# A nanobody meets the edge of a STAS domain

In a loop just past the end of a helix, a glutamate offers its negative charge to a visiting nanobody. It belongs to our target, a STAS domain-containing protein from Thiomicrospira, and it sits beside the strand that begins the target's chain.

The target: MSSQVTLPENLTIHHINDHFAELKQSILSENENLVFDAGQIDSIDTSGLQMLLALVENLKSREVSFNWQNVNSTLKDNALNIGLVSQLQLQ

The starting nanobody: QVQLVESGGGSVQAGGSLRLSCAASGVTSSIKLMGWFRQAPGKQREFVAAIKVGIKMTYYADSVKGRFTITRDNAKNTMYLQMDSLKPEDTAVYYCNAGSGTRPDGPWDYWGQGTQVTVSS

Here is the predicted structure of the unmutated complex.
Amino acid sequence: MSSQVTLPENLTIHHINDHFAELKQSILSENENLVFDAGQIDSIDTSGLQMLLALVENLKSREVSFNWQNVNSTLKDNALNIGLVSQLQLQ
Amino acid sequence: QVQLVESGGGSVQAGGSLRLSCAASGVTSSIKLMGWFRQAPGKQREFVAAIKVGIKMTYYADSVKGRFTITRDNAKNTMYLQMDSLKPEDTAVYYCNAGSGTRPDGPWDYWGQGTQVTVSS
Repeated sequence: MSSQVTLPENLTIHHINDHFAELKQSILSENENLVFDAGQIDSIDTSGLQMLLALVENLKSREVSFNWQNVNSTLKDNALNIGLVSQLQLQ
Repeated sequence: QVQLVESGGGSVQAGGSLRLSCAASGVTSSIKLMGWFRQAPGKQREFVAAIKVGIKMTYYADSVKGRFTITRDNAKNTMYLQMDSLKPEDTAVYYCNAGSGTRPDGPWDYWGQGTQVTVSS
């Protein structure tokens, strides 16, 4: 069995409480391959990127494999601007 | 209670596509997960796919990953299973299901009547 999470359109400080608690809780329960679908991300700020980093670092620490699908310029360019491309594994 | 109404089953040649629908009605506030199971003649019922009601998180059996796509329309309380690249091994009765569990291992409290999918070689 494998799981996929579609990240919400707005990953910004104004929406953190709406999305991230449930998203984080769901991801922490996964033990197998996880796919992040980034295709719907329309806006993201530093708070959103740091939250994604926390999720990715949790997966790494538990040795849970993950990959990205549909990475768009919104995610990649913002991650590049603050130096997180390599840590998020967006290469 | 909750009623699940399935549609979209039928017959198709191998390599073809079908789209199943499952509409939920009634008191749905306790439903956290919706999904599909299937049962071929003489075999045990097996998990196919599931989707959470809240966040867009999906689960797939390894046998269907990359070929099937589960989606949900929140406004209509309707779940869809897009089945592409169908194989004769996908021939089964497909059951819509819903439950209060947060992962595909259950619990699954409600089940539809089933819809037949037949894939010919």

Every structure and binding effect here comes from a prediction model, so each is a plausible guess and none is a measurement.

That glutamate is E30, and the binder reaches it with Y59 in CDR2 and R103 in CDR3 (numbering runs straight along each chain, with no antibody scheme). Binder residues 56, 58 and 60 pair backbone to backbone with the target's strand at T6, Q4 and S2, while K52 and I55 meet the target's helix around E22, L23 and S26.

Each step makes one mutation in the baseline, the best design so far.

## The strand edge and the neighboring loop

The first step is T58V, in CDR2. The binder's T58 pairs its backbone with the target's Q4 and makes a further hydrogen bond to that residue's backbone. In the model, the interaction with the target benefits, and T58V joins the baseline.

Valine keeps the pairing, gives up the extra bond and rests against Q4. It has threonine's branched, strand-friendly shape with a methyl in place of the hydroxyl, so a compact nonpolar contact may be worth more here than the polar one.

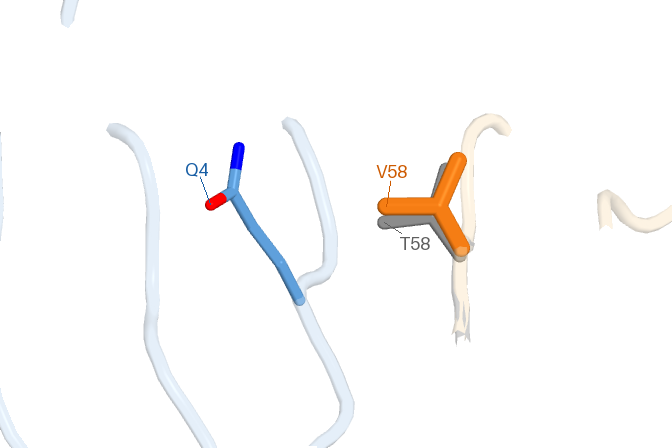
T58V beside the target's Q4, with the old side chain in gray, the new one in orange and target residues in blue. Dashes in these pictures mark polar contacts in a single prediction; the text follows the consensus of the predictions, so the two can differ.

Next comes R103N in CDR3, where the arginine forms a salt bridge with the target's E30. With this mutation, predicted binding comes out far weaker than for the baseline. Asparagine only grazes the target's S29. Shorter and uncharged, it apparently cannot replace the arginine's pairing with the carboxylate.

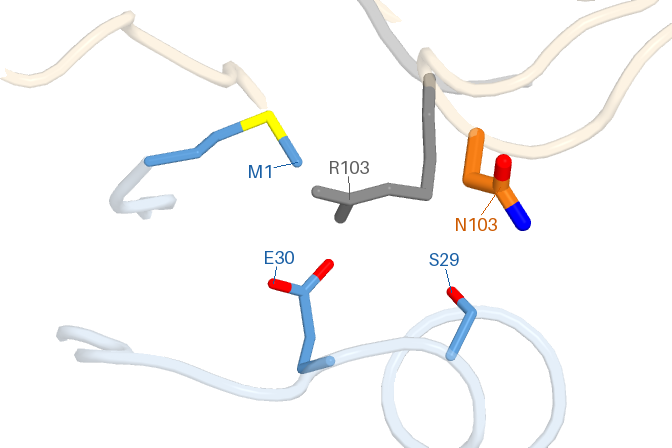
R103N with the target's M1, S29 and E30.

K56S returns to CDR2. The lysine pairs with and leans on the target's T6, and also hydrogen bonds to Q40 in a target loop. Modelled binding by the variant trails the baseline.

Serine keeps the hold on T6, and the binder's M57 picks up a contact with the target's S26, but the bond to Q40 is gone. Serine is probably too short to get there.

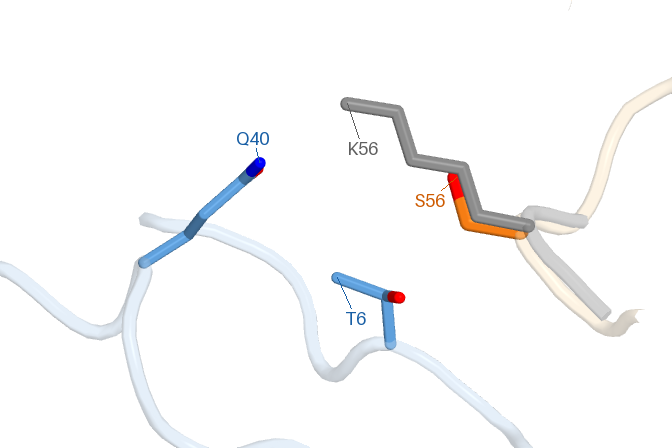
K56S with the target's T6 and Q40.

## Between strand and helix

M57T changes a CDR2 methionine that lies against the target's V5 and E30. Per the model, binding moves sharply downward. The variant cannot be placed on the target with confidence, so there are no new contacts to read. Plausibly, a long, flexible, nonpolar chain fills the space beside V5 in a way that stubby threonine cannot.

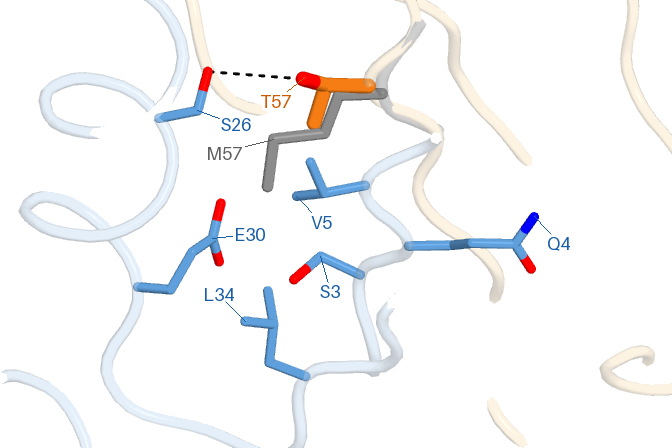
M57T among target residues including V5, S26, E30 and L34.

Y59T replaces the CDR2 tyrosine that covers the target's M1 and S3 and hydrogen bonds to E30. The predicted interaction suffers.

Threonine still touches M1 and makes a hydrogen bond to S3, but it does not reach E30. The salt bridge from the binder's R103 to E30 disappears too, which suggests that the ring helps organize its surroundings.

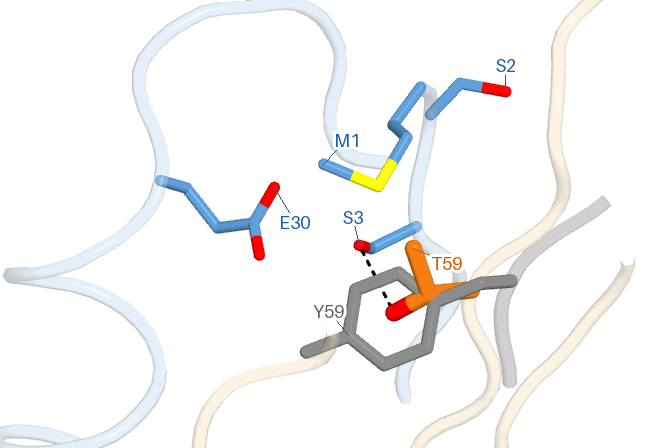
Y59T with the target's M1, S2, S3 and E30.

## The helix face

In K52Q, glutamine takes over from a CDR2 lysine that hydrogen bonds to the target's S26. Computed binding comes out much weaker than for the baseline, and the model finds no reliable arrangement for the pair. Glutamine can donate hydrogen bonds too, so what it lacks may be reach or positive charge near a helix that carries the acidic E22.

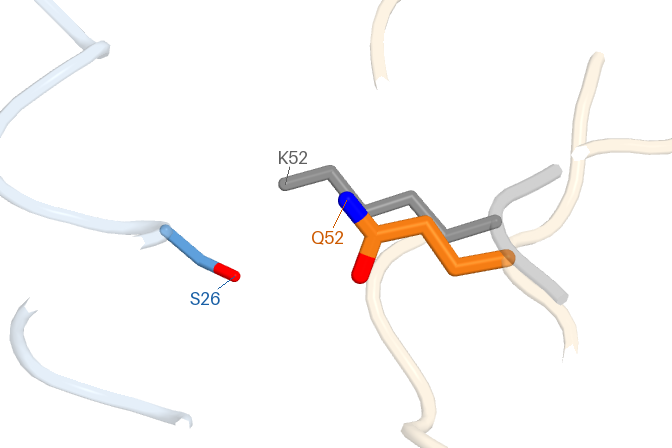
K52Q beside the target's S26.

Also in CDR2, I55H alters a residue that nestles against the target's E22 and L23 and makes a backbone hydrogen bond with E22. Predicted binding falls far behind the baseline. The variant's position on the target is uncertain, but a flat, polar ring is probably a poor substitute for an aliphatic side chain next to a leucine.

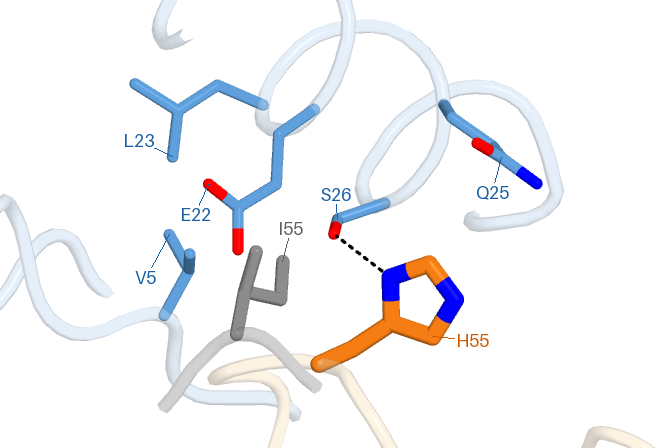
I55H with the target's V5, E22, L23, Q25 and S26.

## Where the target's N-terminus meets E30

Y59M revisits the binder's tyrosine, with its contacts to the target's M1 and S3 and its hydrogen bond to E30. The model sends binding steeply downward.

Methionine retains only the contact with S3. It has neither a broad face for M1 nor a donor for E30, which likely matters, though the contacts do not fully explain why it fares worse than threonine.

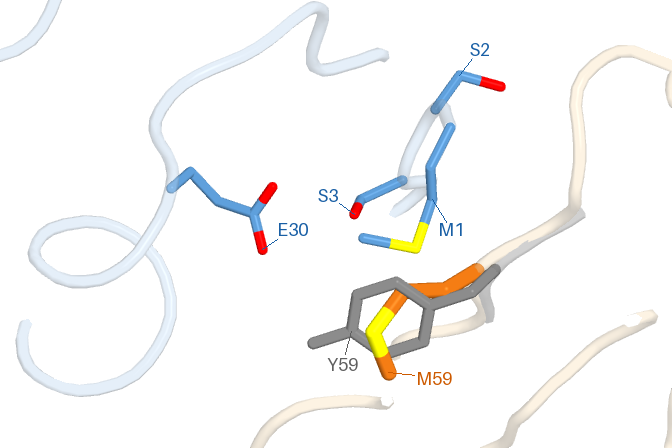
Y59M with the target's M1, S2, S3 and E30.

Y59R puts a positive charge in place of the same ring, which spans the target's M1, S3 and E30. The predicted interaction suffers badly, and no dependable binding geometry emerges. An opposite charge near E30 is evidently not enough. Arginine may be too flexible for the job, or it may compete with the binder's R103.

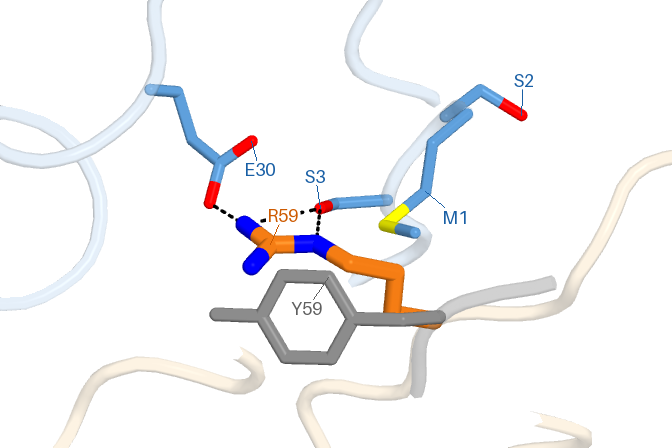
Y59R with the target's M1, S2, S3 and E30.

Y59W trades the tyrosine, again touching the target's M1 and S3 and bonded to E30, for tryptophan. Modelled binding comes out stronger, and Y59W enters the baseline alongside T58V.

Tryptophan keeps all those contacts and also lies against E30. Like tyrosine, it combines a rigid aromatic surface with a hydrogen bond donor, something threonine, methionine and arginine do not offer. Its larger ring system probably covers the patch more fully.

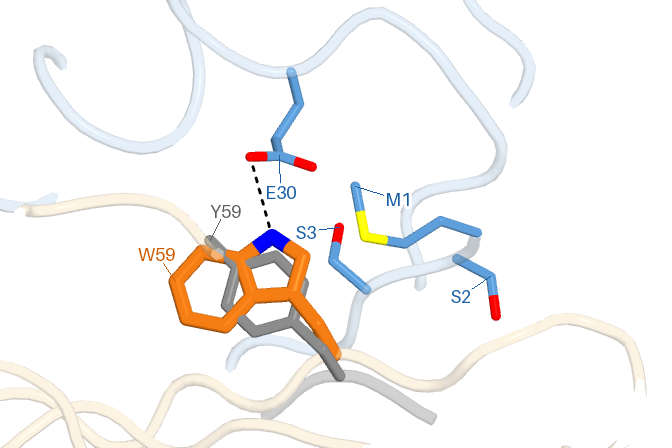
Y59W with the target's M1, S2, S3 and E30.

## Along the paired strands

K56D reverses the charge of the binder lysine that holds the target's T6 and reaches Q40. Predicted binding by this variant trails the baseline.

Aspartate preserves the T6 contacts but misses Q40, and the binder's V58 loses its side-chain contact with the target's Q4. Since neutral serine also falls short, the missing Q40 bond is a simpler explanation than charge repulsion.

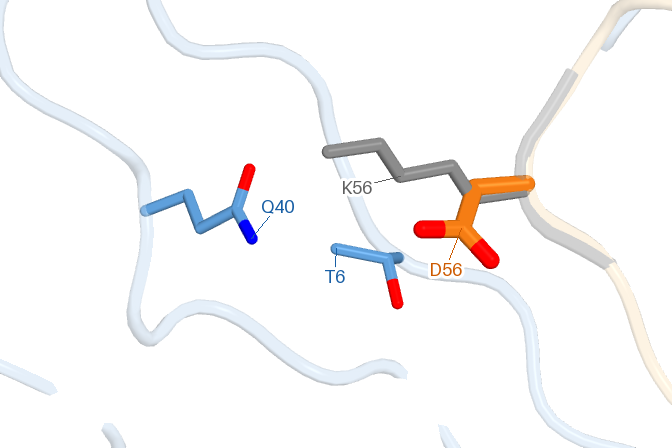
K56D with the target's T6 and Q40.

V58F enlarges the binder's valine, which pairs with the target's Q4 and rests against it. Per the model, binding moves downward.

Phenylalanine makes the same contacts, so they do not explain the drop. Together with T58V, the result hints that this position prefers a small, branched nonpolar group to sheer hydrophobic bulk.

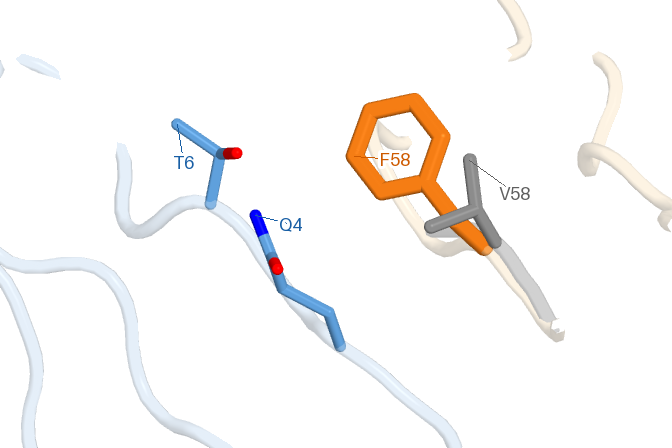
V58F with the target's Q4 and T6.

## Around E30 and S29

W59Q swaps out the binder's tryptophan, which contacts the target's M1, S3 and E30 and hydrogen bonds to the last of these. The computed interaction suffers heavily, and the model cannot settle how the proteins meet. Glutamine has a donor but no aromatic ring, which fits the idea that a donor alone will not do.

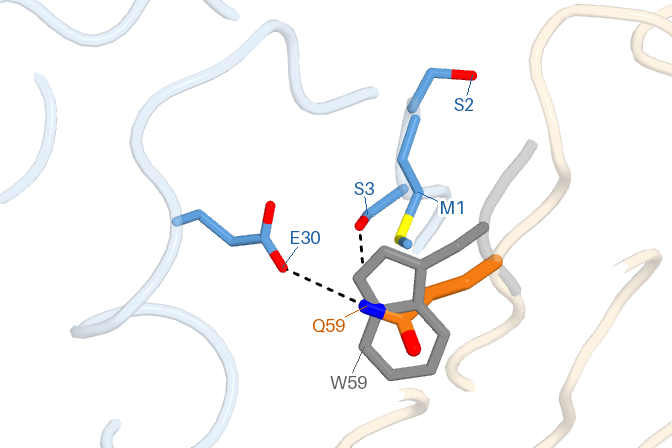
W59Q with the target's M1, S2, S3 and E30.

R103G removes the CDR3 arginine's side chain. In the current baseline it bridges to the target's E30, leans on S29 and hydrogen bonds to the S29 backbone. Predicted binding comes out far weaker.

Glycine merely brushes S29, and a backbone hydrogen bond regained between the binder's I55 and the target's E22 does not compensate. As with asparagine, the lost salt bridge is the likely cause, and glycine may loosen the loop as well.

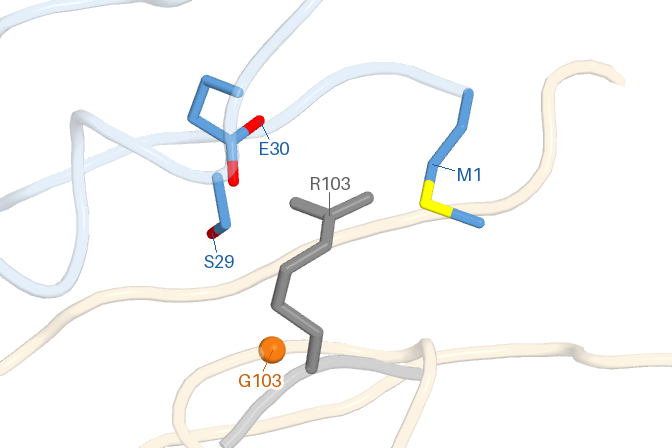
R103G with the target's M1, S29 and E30.

## From the strand across to the helix

K56A trims the binder lysine that contacts the target's T6 and Q40 down to a methyl group. Modelled binding lags behind the baseline.

The T6 contacts survive, the Q40 bond does not, and the binder's R103 no longer leans on the target's S29. Serine, aspartate and alanine now agree: the backbone pairing tolerates a short side chain, but reaching Q40 seems to take a long one.

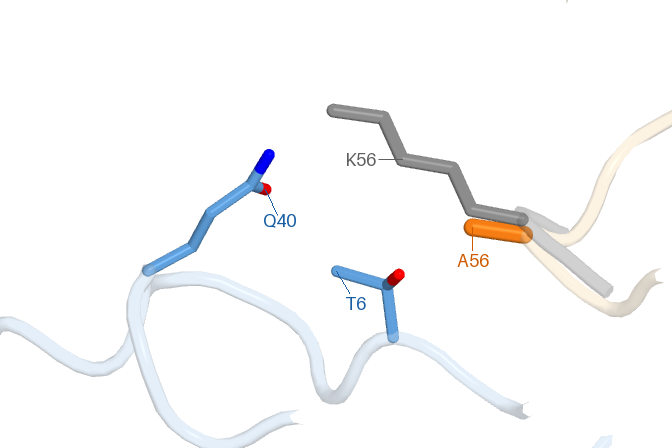
K56A with the target's T6 and Q40.

K52S shortens the binder lysine that hydrogen bonds to the target's S26. According to the model, binding drops a long way. Serine makes no lasting contact with the target. With glutamine faring similarly, this position appears to need lysine's length, its charge or both.

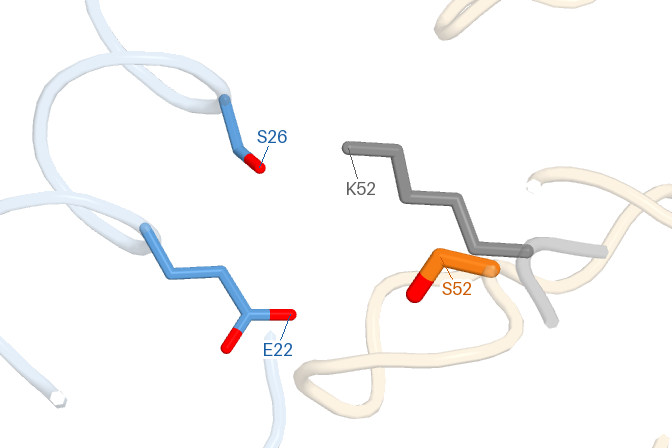
K52S with the target's E22 and S26.

G54R adds a side chain at a CDR2 glycine that has no consistent contact with the target. The predicted interaction benefits, and G54R joins the baseline.

The arginine forms a salt bridge with the target's E22. The binder's K52 now lies against E22 and bridges to it too, while W59 loses its packing against E30 but keeps the hydrogen bond. The gain probably comes from giving an acidic helix residue positively charged partners.

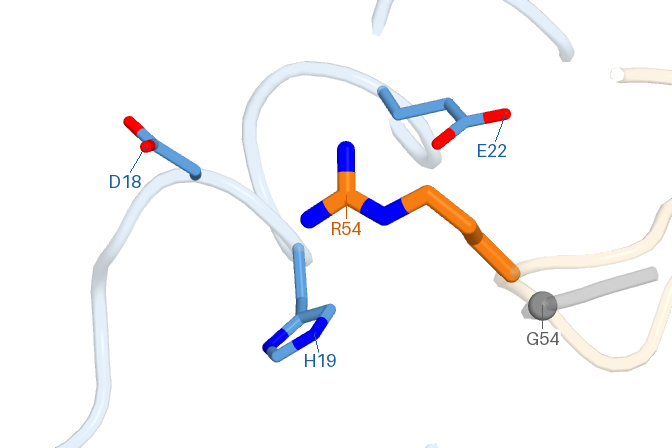
G54R with the target's D18, H19 and E22.

## What this target wants

The best design carries G54R, T58V and Y59W. Its predicted binding is far better than that of the starting nanobody, and the model is moderately confident of the interface.

Its sequence: QVQLVESGGGSVQAGGSLRLSCAASGVTSSIKLMGWFRQAPGKQREFVAAIKVRIKMVWYADSVKGRFTITRDNAKNTMYLQMDSLKPEDTAVYYCNAGSGTRPDGPWDYWGQGTQVTVSS

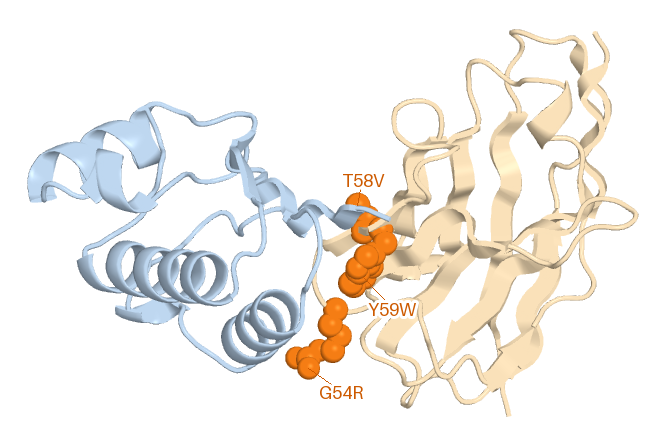
The whole final complex, with the target in pale blue, the binder in pale orange and the side chains that differ from the start as orange spheres.

The predictions favor a binder that pairs its backbone with the target's S2, Q4 and T6. Along that stretch, they prefer a long donor such as lysine at binder position 56 to reach Q40, methionine at 57 against V5, and compact valine at 58, although the valine's side-chain contact with Q4 does not persist in the final model. Position 59 does best with an aromatic donor that covers the target's M1 and S3 and bonds to E30, tryptophan ahead of tyrosine. The binder's F47, D62, K65 and P104 also meet the target's first residues, but remain untested.

On either side, the predictions favor long, positively charged side chains facing the target's glutamates: the binder's R103 for E30, and K52 and R54 for E22, with K52 also bonding to S26. The binder's I55 supplies an aliphatic contact with the target's L23.

They disfavor short or neutral replacements at binder positions 52 and 103, short side chains at 56, threonine at 57, histidine at 55, a bulky ring at 58, and every nonaromatic residue tried at 59.